# Mutating a minibinder against a bacterial DUF192 domain-containing protein

The target was a DUF192 domain-containing protein from bacteria.

Target sequence: MTPPTGPRYLLATLLGTAIAATATATPAVIPLKLPSGKVLQTEVMVSDEDRQMGLMFRPSLPLDHGMLFIFEQPDFHAIWMKNCKFPIDIVWLDAQRKVVHVAPKVPPCEAEPCPVYQPLQRASFVVELSAGQAAREKAVVGSKLEFTLPPLR

Starting binder: QVVPPPWPDLTNDENAEVQYHRTVAIARRIYARNGGTPEDLQADLAQLEIDHVEGVARQRAREAAARQ

All structures and effects on binding described here were computed, not measured.

## Variant 1: I30S

I30S came out behind the starting design, the initial reference, in the prediction. In the binder's first helix, I30 had rested against target M53 and F57. Serine probably gave up hydrophobic contact there, but the variant could not be placed reliably on the target, so its contacts were uncertain.

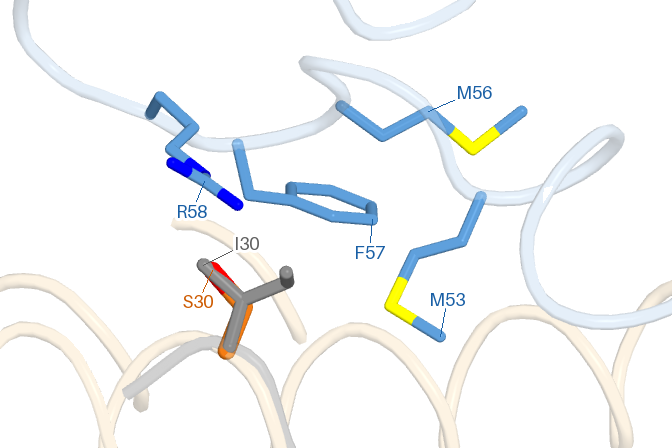
I30S overlaid on the earlier pose near target M53, M56, F57 and R58, with the old side chain gray, the new one orange and target residues blue. Throughout, dashed lines are the polar contacts of just the one model drawn; a bond that most other predictions lack is treated as absent in the text.

## Variant 2: Q1L

Q1L left predicted binding essentially unchanged and was not kept. At the binder's N-terminus, leucine preserved the contacts with target Q52, M53, M56 and W80, along with the main-chain hydrogen bonds to W80 and E128. It traded a hydrogen bond to the target's K82 backbone for contact with M81, apparently an even exchange.

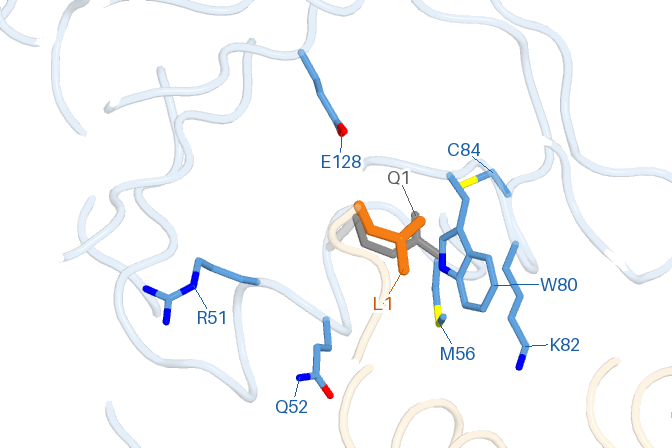
Q1L among target Q52, M56, W80, K82 and E128.

## Variant 3: I26V

The computed effect of I26V was neutral, and the reference stood. Valine reached the same target residues from the first helix as isoleucine had: M53, M56 and F57. A slightly smaller hydrophobic side chain seemed sufficient for this patch.

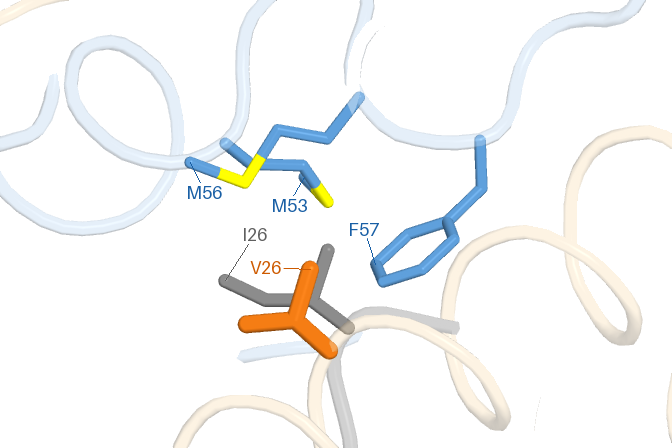
I26V beside target M53, M56 and F57.

## Variant 4: L48V

L48V was predicted to boost binding greatly and became the new reference. Both side chains touched target F57 from the second helix, so the local contact did not explain the gain. Farther away, binder Q1 shifted toward target G54 and L55, hydrogen bonding to the L55 backbone while giving up its packing against Q52 and W80 and its bond to K82. The shorter valine may have let the binder settle differently.

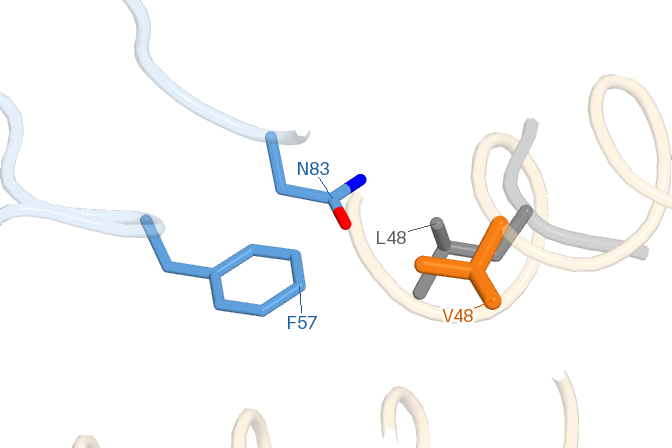
L48V near target F57 and N83.

## Variant 5: R58D

Binder mutation R58D was computed to be strongly unfavorable and was dropped. The arginine had extended from the second helix to lie against target A111 and hydrogen bond to the E112 backbone. Aspartate made no lasting contact, probably because it was too short, could not donate that bond and carried the same charge as E112.

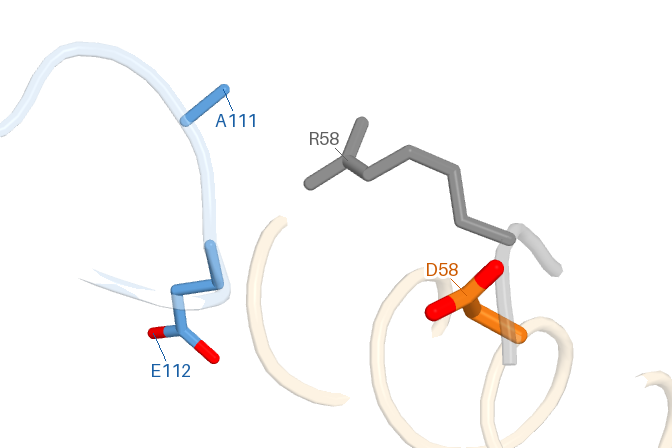
Binder R58D near target A111 and E112.

## Variant 6: P4S+D44E

Together, P4S+D44E fell far behind in the prediction, and neither was kept. In the binder's N-terminal loop, P4 had nestled against target Q52 and W80, which serine only grazed. Glutamate at 44, in the second helix, retained both the contact with target F57 and the salt bridge to K85. Elsewhere, binder R33 lost its bonds to target A25 and D50. Either mutation, or both, could have been responsible.

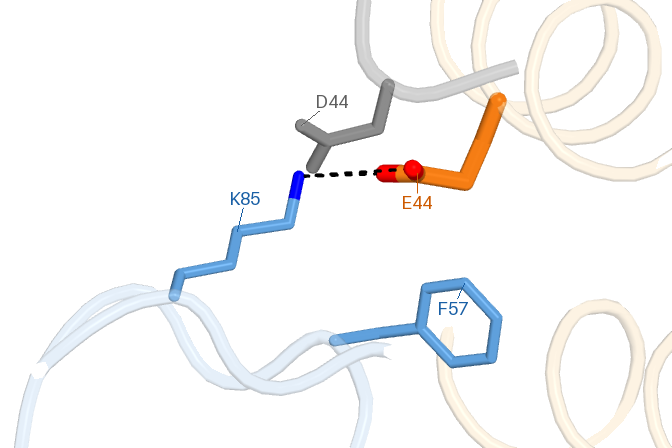
D44E beside target F57 and K85.

## Variant 7: V18S

V18S was predicted to diminish binding sharply, so the reference stayed. Neither valine nor serine at this first-helix position engaged the target consistently, and a new contact between binder V2 and target I79 did not explain the loss. An effect on the binder's own fold was one possibility.

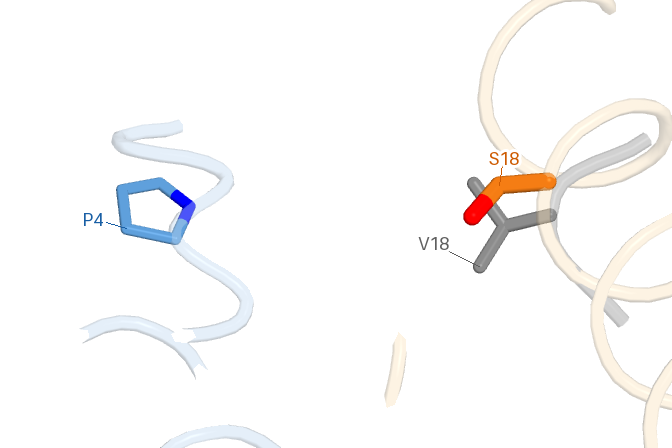
V18S with the target's P4.

## Variant 8: I30S

With L48V in place, the predicted effect of I30S was positive, and it joined the reference. Isoleucine had touched target M53, M56 and F57. Serine stayed against F57 and hydrogen bonded to the M56 backbone, while binder I26 picked up target Q52.

The same mutation had been unfavorable in the starting design, which differed only at position 48. Perhaps V48 allowed a pose in which the small hydroxyl could find its backbone partner.

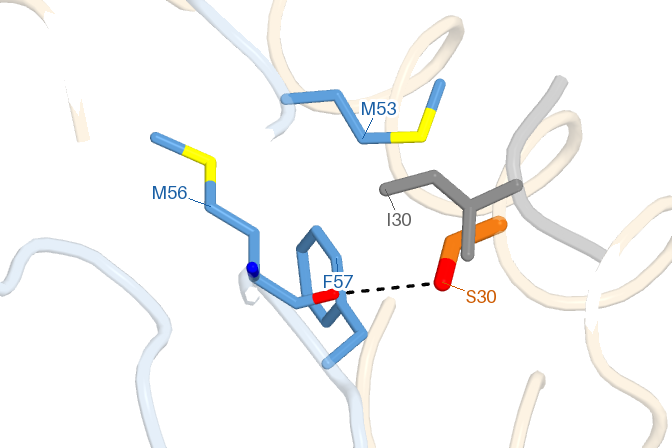
I30S beside target M53, M56 and F57.

## Variant 9: D44K

D44K came out far behind in the prediction and was discarded. The aspartate had sat against target F57 and formed a salt bridge with K85. No dependable bound arrangement emerged for the lysine variant, but placing a positive charge beside K85 plausibly turned attraction into repulsion.

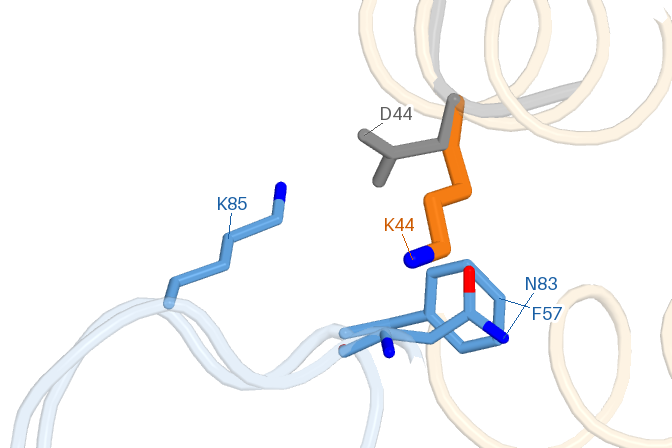
D44K overlaid on the earlier pose near target F57, N83 and K85.

## Variant 10: W7D+V18A

W7D+V18A was computed to be favorable, and both mutations were carried forward. Neither position 7, in the N-terminal loop, nor position 18 held a stable contact with the target before or after. Neighboring binder Q19, however, gained contacts with target W80 and K82.

Alanine suits a helix better than serine does, which might explain the contrast with V18S. Since neither mutation was tested alone, the credit could not be assigned.

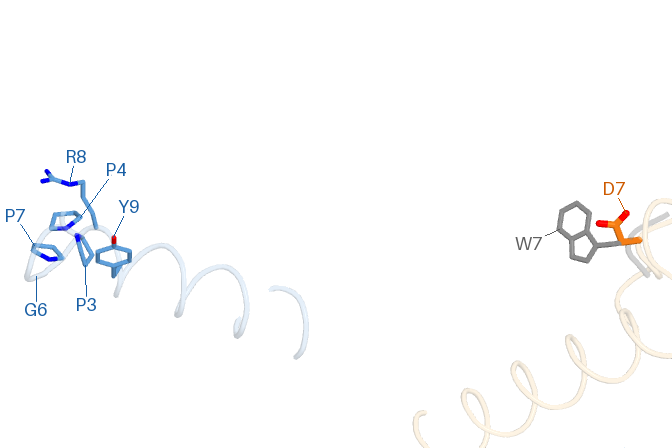
W7D with target P3, P4, G6, P7, R8 and Y9.

## Variant 11: R62F

R62F made no appreciable difference to predicted binding and was not adopted. Late in the second helix, arginine had leaned on target P113, whereas phenylalanine found no consistent partner. That contact appeared dispensable.

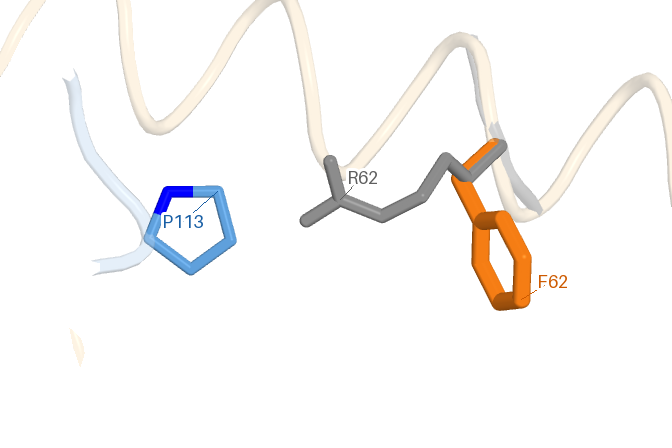
R62F near target P113.

## Variant 12: V3S

V3S finished about level with the reference in the prediction, so valine stayed. Serine lost contact with target I79 and V116 but still touched A78 and W80, and the backbone hydrogen bond to A78 survived. Main-chain pairing may have mattered more at this loop position than the size of the side chain.

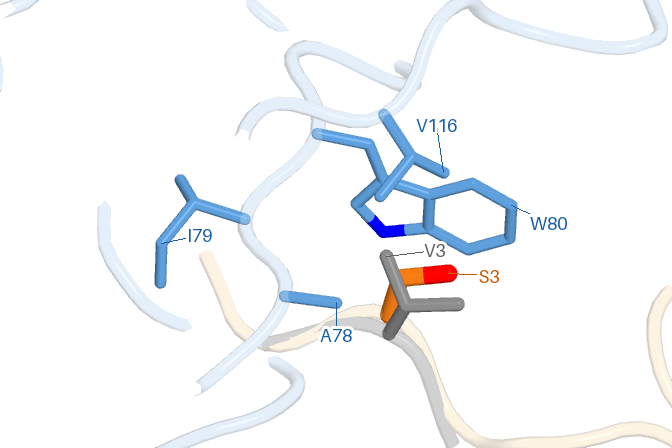
V3S among target A78, I79, W80 and V116.

## Variant 13: A27L+R33K

The predicted effect of A27L+R33K, both in the first helix, was strongly negative, and the pair was dropped. Leucine touched target F57, as alanine had. R33 had hydrogen bonded to the target's A25 backbone, rested on P27 and formed a salt bridge with D50. Lysine did none of this and sat near the target's positively charged R58. Binder Q19 and T23 also lost target K82, and binder P4 lost Q52.

Losing arginine's broad, multiply bonding tip was a plausible cause, though crowding by leucine could also have contributed.

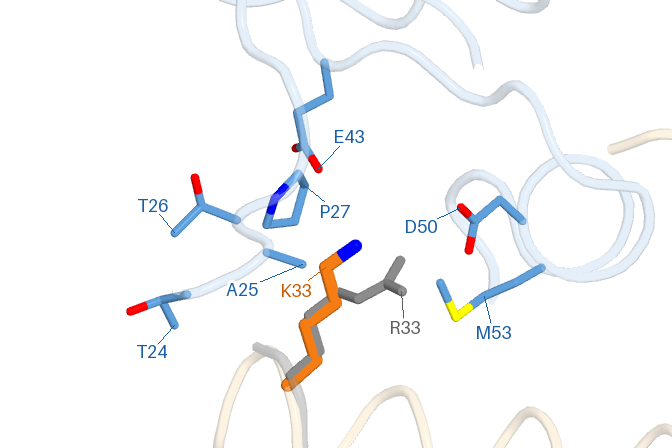
R33K near target A25, P27, E43 and D50.

## Variant 14: N34E

N34E was computed to be neutral and was left out. Near the end of the first helix, glutamate kept asparagine's contact with target R58 and added a salt bridge to it. It also came close to the target's negatively charged E43, so attraction and repulsion may have canceled.

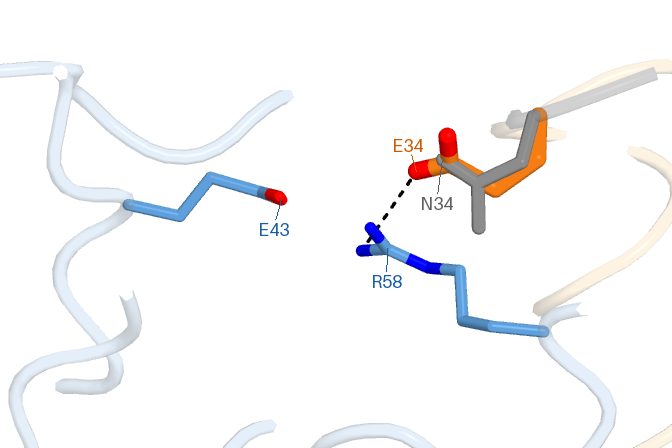
N34E with target E43 and R58.

## Variant 15: V2F

Predicted binding held steady with V2F, leaving the reference unchanged. Phenylalanine preserved the backbone hydrogen bond to target R51 and the packing against R51 and F71, while exchanging F69 for Q52. Binder P4 lost target W80, and binder D51 gained contact with target E112. The ring seemed to fit without offering a net advantage.

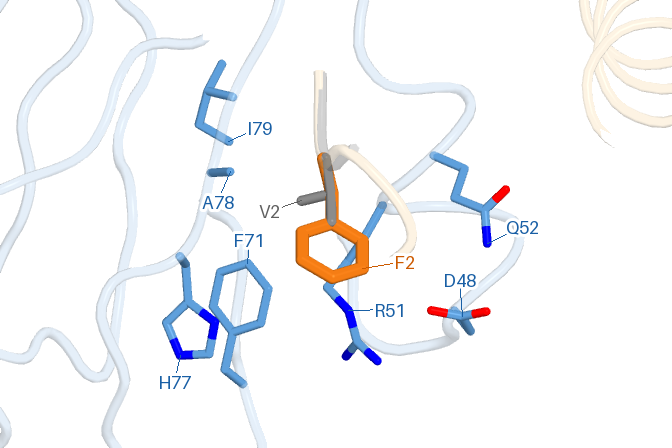
V2F near target R51, Q52, F71 and I79.

## Variant 16: Q1R+V48Y

Q1R+V48Y was predicted to diminish binding and was not retained. Arginine formed a salt bridge with target E128 where glutamine had made a hydrogen bond, but lost the bond to the L55 backbone. Tyrosine left target F57 for K82 and N83, hydrogen bonding to K82. Binder S30 also lost F57, although binder T23 gained it. The new polar interactions may not have repaid the altered packing, but the two mutations' effects could not be separated.

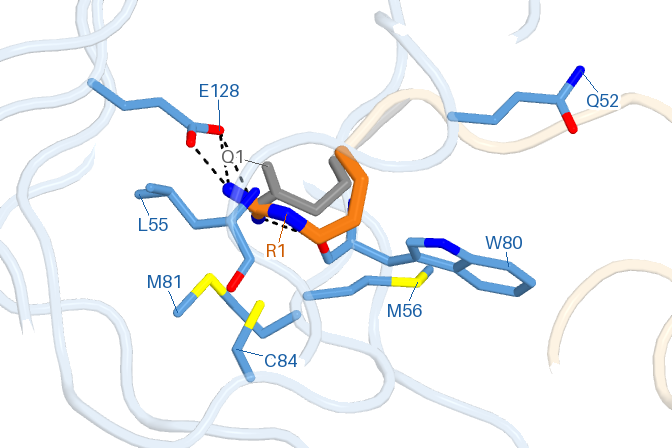
Q1R among target L55, M56, W80 and E128.

## Variant 17: D44L

D44L was computed to be highly unfavorable and was set aside. Leucine still lay against target F57 but could not form the salt bridge to K85. Binder S30 also lost its hydrogen bond to target M56, and binder N34 lost target R58. Hydrophobic contact alone apparently could not replace the aspartate.

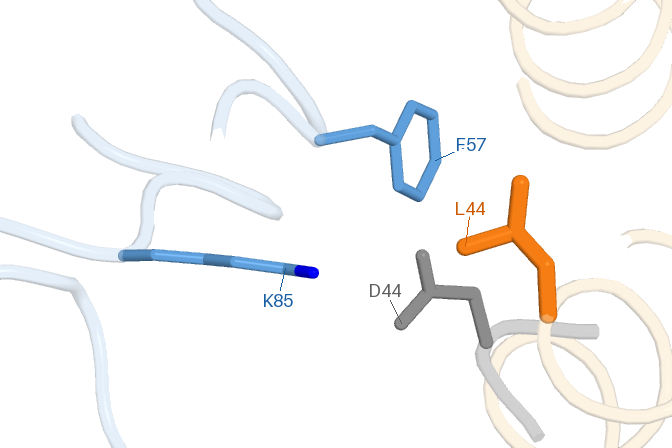
D44L beside target F57 and K85.

## The best design: W7D+V18A+I30S+L48V

Variant 10, carrying W7D+V18A+I30S+L48V, was the best overall and came out far ahead of the start, with a confidently predicted interface.

Final binder: QVVPPPDPDLTNDENAEAQYHRTVAIARRSYARNGGTPEDLQADLAQVEIDHVEGVARQRAREAAARQ

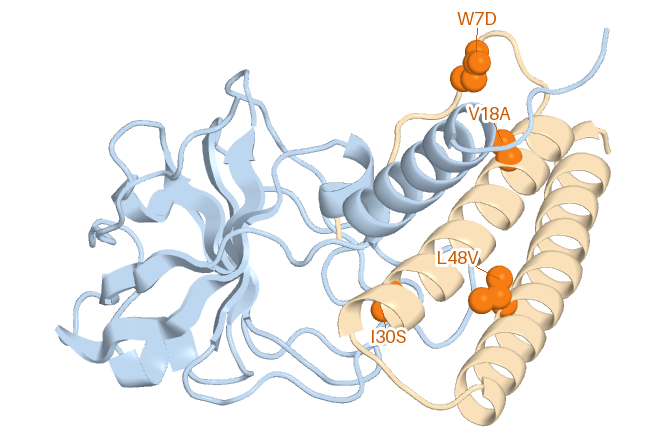
The final complex, with the target pale blue, the binder pale orange and side chains that differ from the start as orange spheres.

## What this target wants from a binder

The predictions favored compact side chains around target M53, M56 and F57: isoleucine or valine at binder position 26, valine over leucine at 48, and a hydrogen-bonding serine at 30, provided V48 was present. Alanine remained at 27. Bulkier A27L and V48Y appeared only in unfavorable pairs, which made them suspect without establishing their individual effects.

Around that patch, the predictions favored specific charged residues on the binder: D44 facing target K85, R58 reaching the target's E112 backbone, and R33 engaging target A25 and D50. The changes to avoid were removing or reversing the charge at 44, aspartate at 58 and, away from direct contact, serine at 18. Even the conservative D44E and R33K belonged to pairs with large predicted losses.

The binder's first three residues formed backbone hydrogen bonds with target W80, R51 and A78, and each tolerated a different side chain. Here the predictions favored preserving that main-chain pairing, with proline the safer choice at binder position 4, against target Q52 and W80.